# Fitting a minibinder to a polar patch of strands and loops

The target is a Methanosarcina protein annotated as carbohydrate binding family 6, possibly just one domain of it. The site offers little hydrophobic surface: valine and tyrosine sit among threonines, serines, asparagines and a glutamate. A binder must cover the nonpolar patches without stranding polar groups that would otherwise bond to water.

Target sequence: MLPVANFSSNVTEGYVSLSVQFTDLSENATSVNWDFGDGNYSTEQNPVHTYFAAGNYTVNLTAVNENGTSSMIANITVLEKPVSQWDFSPKEPASGDVLNIKGGIFREKKSTYL

Starting binder, 94 residues: SNEEAGGEESEKNARALVILINLYIDQVKKNEKAAETAHIAITKFVDEKEFSKKQLREILELLEELLELVKDIKDEELKKEYEELVEEVRERIQ

Predicted starting complex, target first:
């Protein structure tokens, strides 16, 4: 009787750095081998693996017994984090508007930032 | 019955380890980073299971093939670990 590879993950998508808990659900397996699709491997039954770069990774679990192997594949999508607006705040707000400057603390509001 | 079950169990373990080592040989040919994981898995299997000397000779042939692949990898510590594993199996055959 051949093994039947099967697994789940706690997430299939997230922002970098993404840690994924994998769970082996294989039947009739003596051993399992994880290929995480990023050049890393594991022989742990239920590994936690961290993806440090954005990408679409093909995860391949191979189950092994005395009769042979079987494999199951799934994808994990790792996204770049969004850019914060305050990381792009290169200058003070344009003058002439009634907008308050950042921080909300503006005594005499005109005198502290110009 | 236990002797018969133990003999059949040993044979199943040997066949499984042969299949596993061949899987790792294929993986290491594609990506040398597989070699560290392969060593961990094989060592655990060899340490935890009983094998006859005939079974160990078959396993040794495959381990020697894997060691030749590992010799091409720029990781001297891993090479030494594979050499130690091969020697351990050779000693058990004596």
């Amino acid at each position: 009787m051949l093994p039947v590879a099967n697994f789940s993950s706690n997430v299939t998508e997230g922002y970098v750095s993404l840690s994924v808990q994998f769970t082996d659900l294989s039947e009739n397996a003596t051993s399992v081998n994880w290929d995480f699709g990023d050049g890393n491997y594991s022989t742990e039954q239920n590994p936690v693996h961290t993806y440090f770069a954005a990408g679409n990774y093909t995860v391949n679990l191979t189950a092994v017994n005395e009769n042979g192997t079987s494999s199951m594949i799934a994808n994990i999508t790792v996204l770049e984090k969004p850019v914060s607006q305050w990381d792009f705040s290169p200058k003070e707000p344009a003058s002439g508007d009634v907008l308050n400057i950042k921080g909300g603390i503006f005594r005499e509001k005109k005198s502290t930032y110009l | 019955s236990n002797e018969e079950a133990g003999g059949e169990e040993s044979e199943k373990n040997a066949r499984a380890l042969v299949i596993l080592i061949n899987l790792y040989i294929d993986q290491v040919k594609k990506n040398e980073k597989a070699a560290e994981t392969a060593h961990i898995a094989i060592t655990k299997f060899v340490d935890e299971k009983e094998f006859s000397k005939k079974q160990l000779r078959e396993i040794l042939e495959l381990l020697e093939e894997l060691l030749e692949l590992v010799k091409d990898i720029k990781d001297e510590e891993l090479k030494k670990e594979y050499e130690e594993l091969v020697e351990e199996v050779r000693e058990r055959i004596q």

Structures and binding effects alike are predictions from computer models of the interface, not measurements. A script chooses the edits, all in the binder. Each mutant is made from, and compared with, the best design so far, called the parent.

## 1. A16Y/T37S

Problem: A16, in helix 1, touches target T30 and N65. T37, in helix 2, lies against target Y41, S42 and T43 and hydrogen-bonds to Y41's backbone. What do tyrosine and serine do here?

Solution: They bring a large predicted loss, with no reliable binding pose. Tyrosine may crowd the interface, while serine gives up a packing methyl.

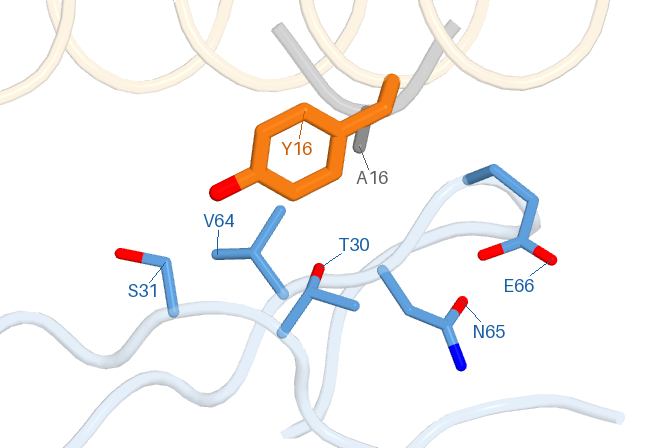
A16Y near target T30, N65 and E66, with the old side chain gray, the new one orange and target residues blue. The close-ups each come from a single predicted structure, whose polar contacts are dashed; only those that persist from model to model count as bonds in the text.

## 2. Y24S/T37L

Problem: Y24, in helix 1, grazes target N33 and T43, while T37 bonds to target Y41. How do serine and leucine compare?

Solution: The predicted loss is large, and the placement uncertain. Removing both a ring and T37's bonding hydroxyl may leave too little grip.

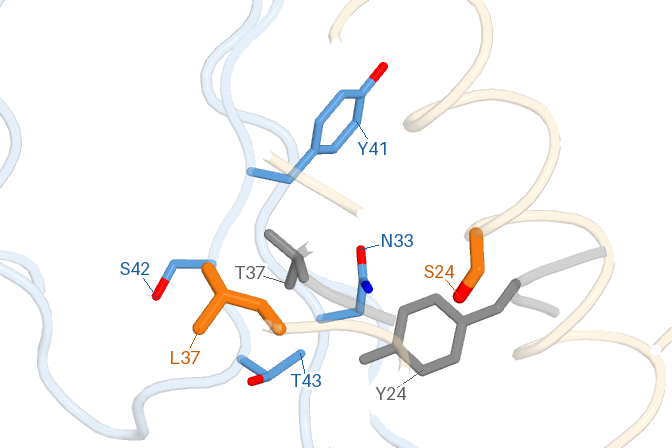
T37L and Y24S beside target N33, Y41 and T43.

## 3. K12Y/K33M

Problem: K12, in helix 1, meets target E66. K33, in helix 2, touches target G39 and hydrogen-bonds to N40. What happens with neutral replacements?

Solution: No dependable pose emerges, a large predicted loss. Possibly the lysines' amino groups suit these polar loops better.

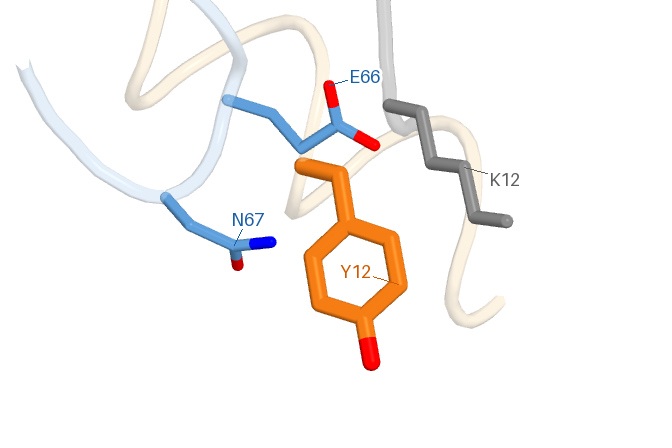
K12Y beside target E66 and N67.

## 4. I19N/Q55E/E58K

Problem: I19, in helix 1, rests on target V64, E66 and G68. Q55 and E58, in helix 3, make no lasting target contact. How does this trio fare?

Solution: A predicted gain makes it the parent. N19 hydrogen-bonds to the backbone of target N65 and E66, and binder R15 adds a bond to E66's backbone. Satisfying that exposed backbone probably helps, although the helix 3 edits, still out of contact, may contribute.

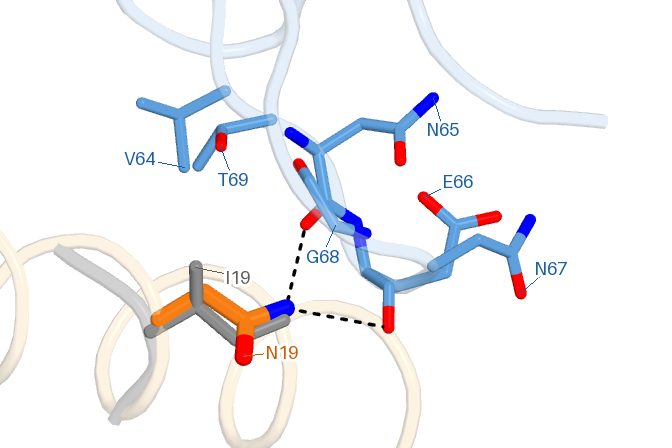
I19N beside target V64, N65, E66 and G68.

## 5. N19Q/A41N

Problem: N19 bonds to the target backbone at N65 and E66, and A41, in helix 2, touches target T43. What do longer side chains do?

Solution: They produce a large predicted loss and no trustworthy pose. Glutamine may overshoot the backbone, or asparagine may crowd T43.

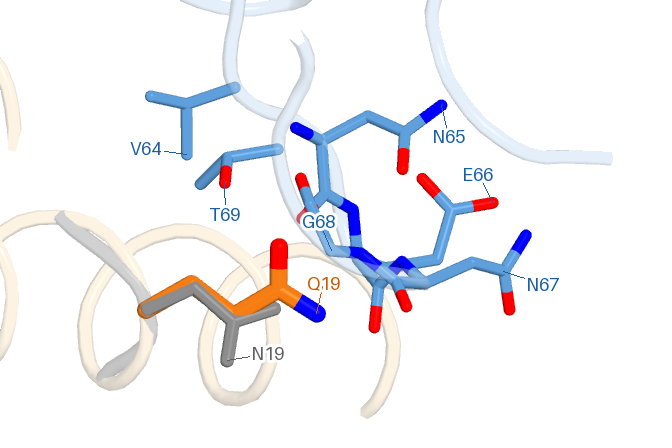
N19Q overlaid on the parent's pose, near target N65 and E66.

## 6. R15K/N19R/I40D

Problem: R15, in helix 1, and N19 both bond to the backbone of target E66. I40, in helix 2, brushes target T43. What follows from these charged replacements?

Solution: The result is a predicted loss. R19 bonds to the backbone of target E66 and N67, but K15 only packs, D40 has no lasting contact, and binder Y24 loses its bond to target N33. The new bonding apparently fails to compensate.

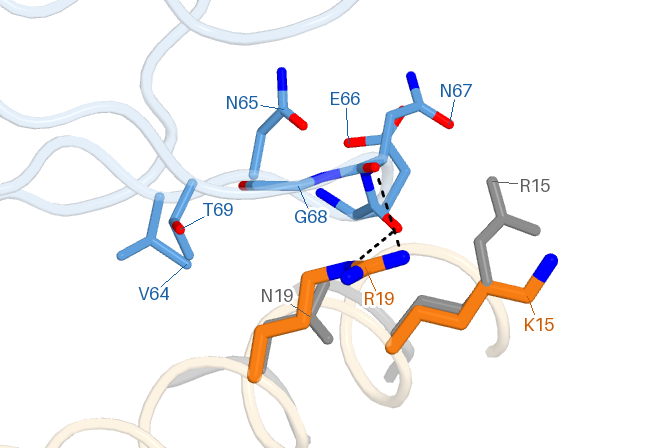
N19R and R15K beside target N65, E66 and N67.

## 7. A16L/L23F

Problem: A16 touches target T30, N65 and E66, and L23, in helix 1, lies on target N33 and T62. What does extra hydrophobic bulk do?

Solution: It yields a predicted gain and a new parent. L16 also reaches target V64, while F23 keeps leucine's partners. Greater burial may outweigh the contacts lost at binder L20, K33 and A41, but neither edit is isolated.

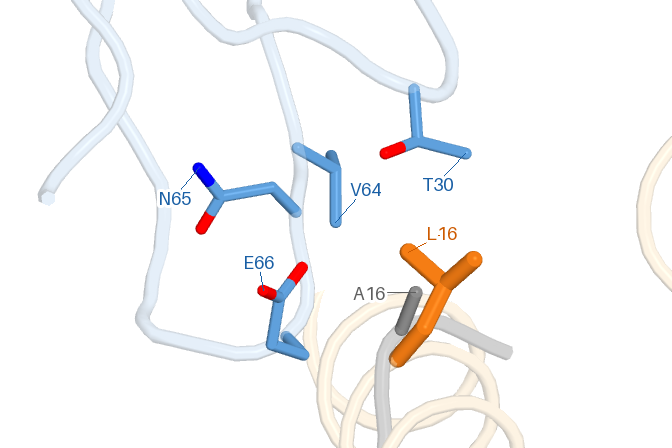
A16L beside target T30, V64, N65 and E66.

## 8. L16Q/L20V

Problem: L16 and its helix 1 neighbor L20 both cover target V64. How do glutamine and valine serve?

Solution: A large predicted loss follows, without a convincing pose. Shorter valine may fall short of V64, and glutamine may bury an unpaired amide.

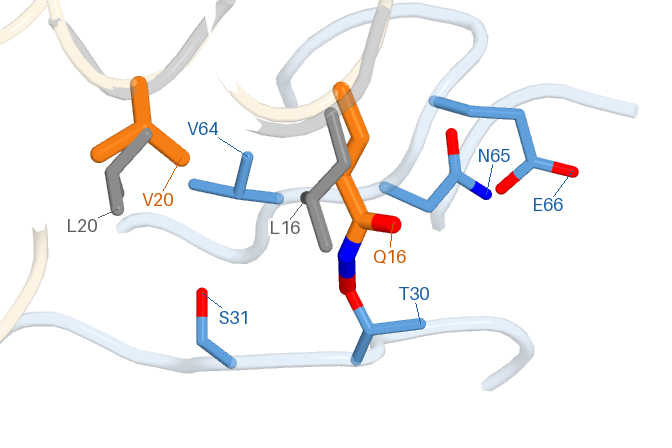
L16Q and L20V near target T30, S31 and V64.

## 9. L16A/Q27T

Problem: L16 spans target T30, V64, N65 and E66, while Q27, in helix 1, leans on target Y41. What if both shrink?

Solution: This mutant becomes the parent with a predicted gain. A16 touches only N65 and E66, and T27 stays on Y41. Binder L20 regains target S31, binder N31 packs against Y41, and T37 bonds to Y41's backbone again. The smaller pair may let the helices settle better, so position 16 need not be bulky.

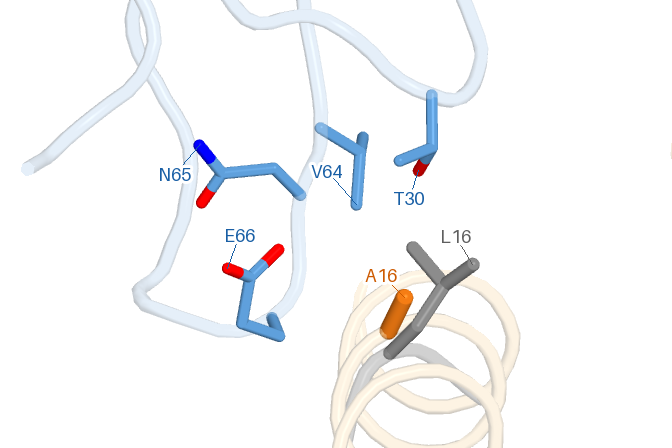
L16A beside target T30, V64, N65 and E66.

## 10. K12D/A41L

Problem: K12 contacts target E66, and A41 faces target T43. What comes of aspartate and leucine?

Solution: The model finds no reliable pose, a large predicted loss. Aspartate could repel E66, and leucine could push helix 2 away.

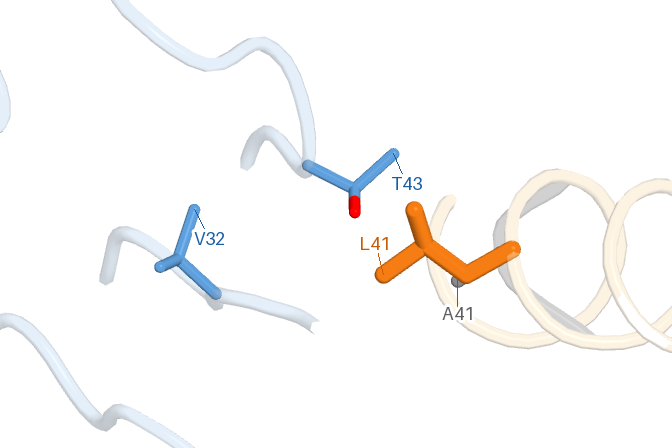
A41L overlaid on the parent's pose, near target V32 and T43.

## 11. K12R/N31Y

Problem: K12 touches target E66. N31, in the loop after helix 1, packs against and hydrogen-bonds to target Y41. How do arginine and tyrosine fit?

Solution: The predicted loss is large and the pose unresolved. Arginine keeps the charge, so the bulky ring in the loop is the likelier cause.

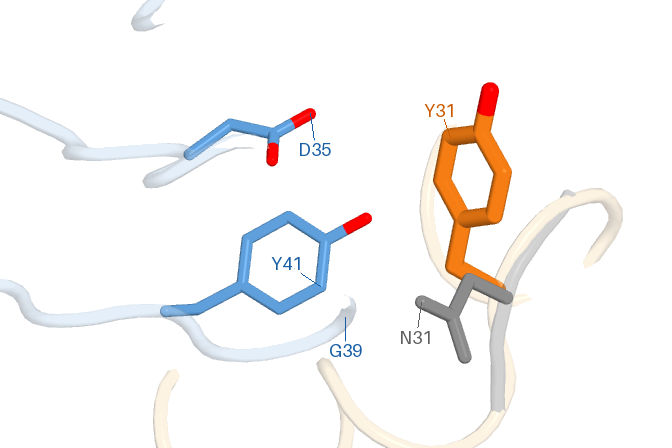
N31Y overlaid on the parent's pose, near target D35, G39 and Y41.

## 12. K12R/L20S/T37L

Problem: K12 meets target E66, L20 covers target S31 and V64, and T37 bonds to target Y41. What does replacing all three do?

Solution: It gives a large predicted loss. R12 still touches E66, but S20 only skims its partners, and L37 packs without a hydrogen bond. Binder I40 also leaves target T43. Lost cover and bonding probably outweigh a new contact between binder F45 and target T30.

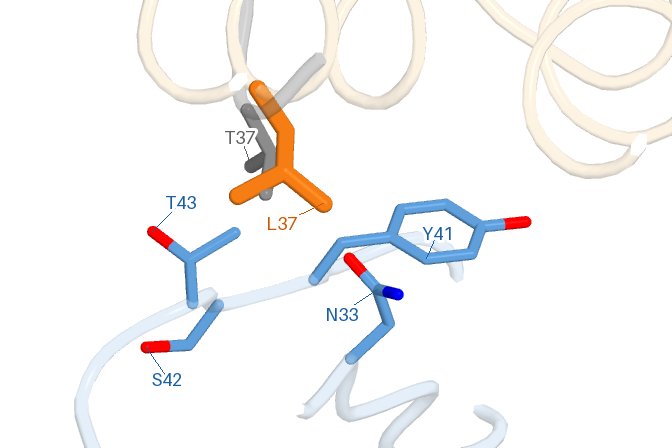
T37L beside target Y41, S42 and T43.

## 13. L20G/Y24Q/N31L

Problem: L20 covers target S31 and V64, Y24 hydrogen-bonds to target N33, and N31 to target Y41. How do glycine, glutamine and leucine compare?

Solution: No credible pose remains, and the predicted loss is large. Glycine removes packing and may loosen the helix, while leucine's side chain cannot hydrogen-bond.

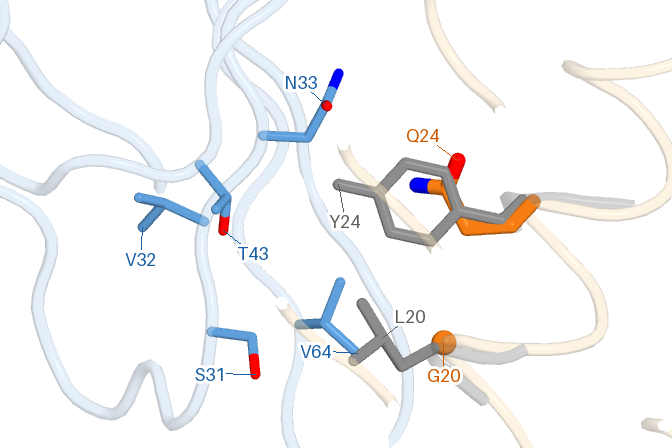
Y24Q and L20G overlaid on the parent's pose, near target S31, N33 and V64.

## 14. F23Y/N31Q

Problem: F23 lies on target N33 and T62, and N31 bonds to target Y41. What do an added hydroxyl and methylene change?

Solution: They lead to a large predicted loss. Y23 keeps its partners, but Q31 hardly reaches Y41. Binder T27 also loses Y41, and T37 its backbone bond, suggesting that these neighboring contacts depend on one another.

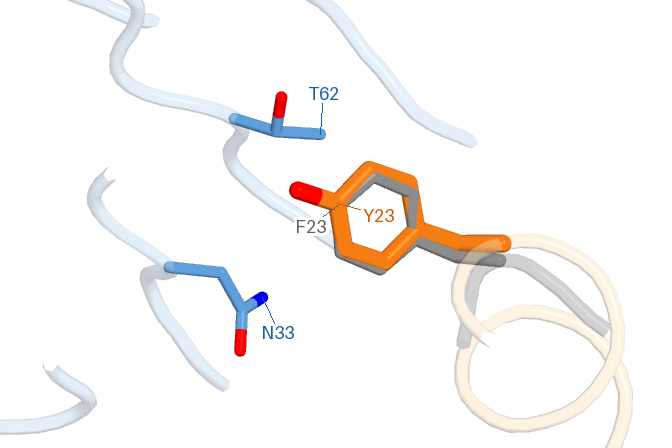
F23Y beside target N33 and T62.

## 15. A16D/Y24S/T27I

Problem: A16 touches target N65 and E66, Y24 bonds to target N33, and T27 rests on target Y41. How does this combination behave?

Solution: It shows a large predicted loss and no dependable placement. Aspartate may repel E66, and serine is probably too short to reach N33.

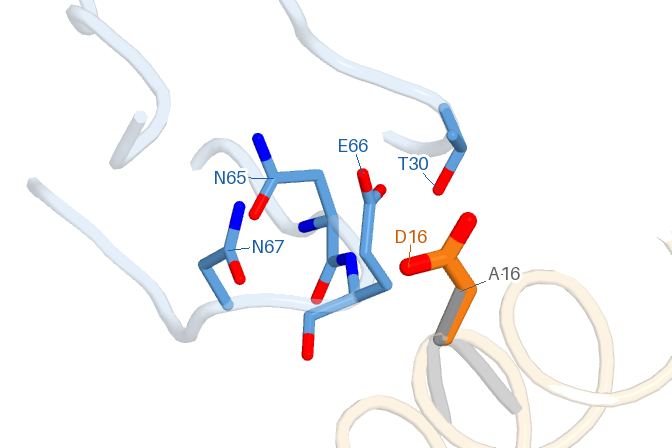
A16D overlaid on the parent's pose, near target T30, N65 and E66.

## 16. K33V/A41L

Problem: K33 touches target G39, and A41 touches target T43. What do branched hydrophobic residues do here?

Solution: Their predicted loss is large, with no secure pose. Every enlargement at binder position 41 accompanies a loss, hinting at limited room, though none is tested alone.

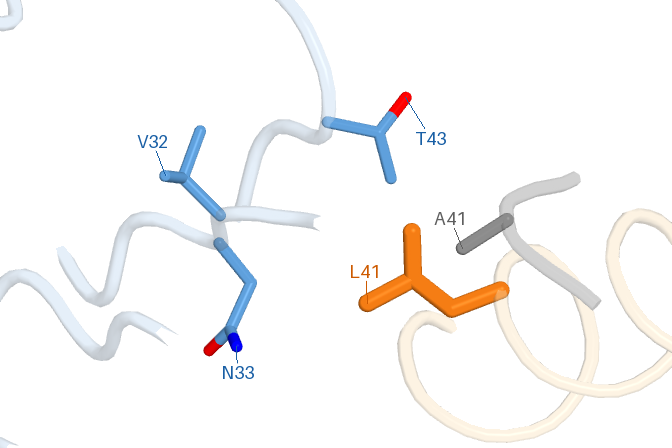
A41L near target V32, N33 and T43.

## 17. A16H/N19S

Problem: A16 packs against target N65 and E66, whose backbone N19 bonds to. How do histidine and serine perform?

Solution: A large predicted loss results. H16 adds packing on target T30 and V64 and a bond to S31, but S19 merely touches target G68, and binder T37 loses its bond. Histidine's extra contacts seem not to repay the missing backbone bonds.

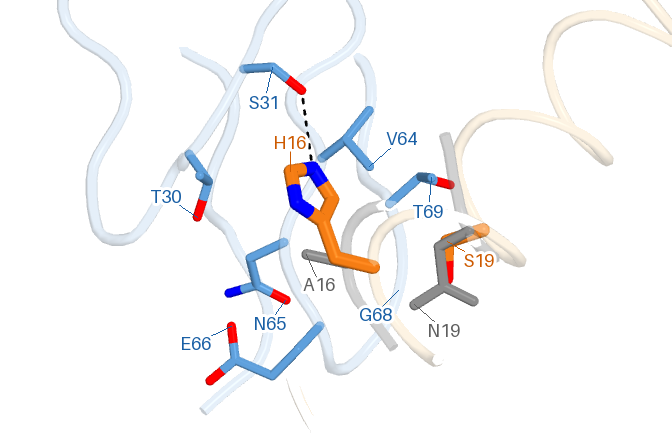
A16H and N19S beside target S31, N65, E66 and G68.

## 18. K12Q/N19Q/F23N

Problem: K12 meets target E66, N19 bonds to the nearby target backbone, and F23 covers target N33 and T62. What do three amide replacements do?

Solution: The pose becomes unreliable, a large predicted loss. Lost charge, altered reach and a missing ring could each contribute.

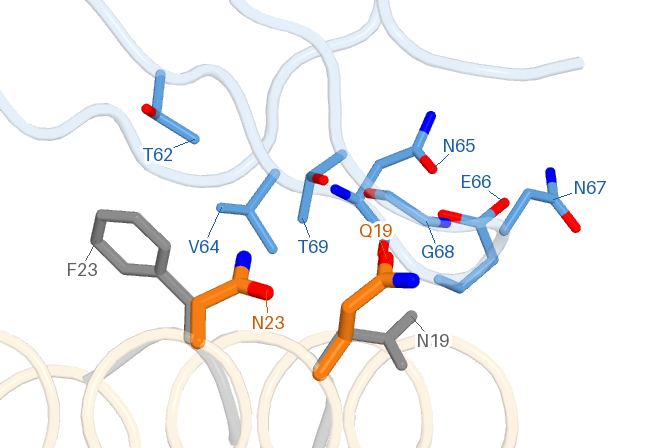
N19Q and F23N overlaid on the parent's pose, near target T62, N65 and E66.

## What this target wants

The best design is mutant 9, which carries I19N/L23F/Q27T/Q55E/E58K. It shows a large predicted gain over the start, and its interface is modelled with confidence.

Final binder: SNEEAGGEESEKNARALVNLINFYIDTVKKNEKAAETAHIAITKFVDEKEFSKKELRKILELLEELLELVKDIKDEELKKEYEELVEEVRERIQ

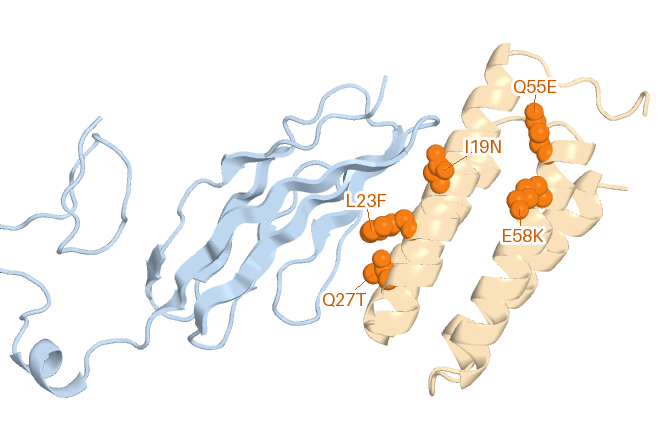
The final complex, with the target pale blue, the binder pale orange and side chains that differ from the start as orange spheres.

The predictions favor short polar side chains that pair with the target's backbone: binder N19 at target N65 and E66, and binder T37 at target Y41. Between them, binder L20 covers target V64, F23 lies on target N33 and T62, and Y24 bonds to N33.

Around target Y41, the models favor compact binder residues: T27, N31 and A34. Binder I40 and a small A41 meet target T43, while positively charged K12 and R15 face target E66. Alanine suffices at binder position 16, although leucine is tolerated.

The predictions argue against acids near target E66, bulk at binder position 41, shrinking L20, and changing the reach of N19 or N31. Since edits always come in groups, these preferences are inferences.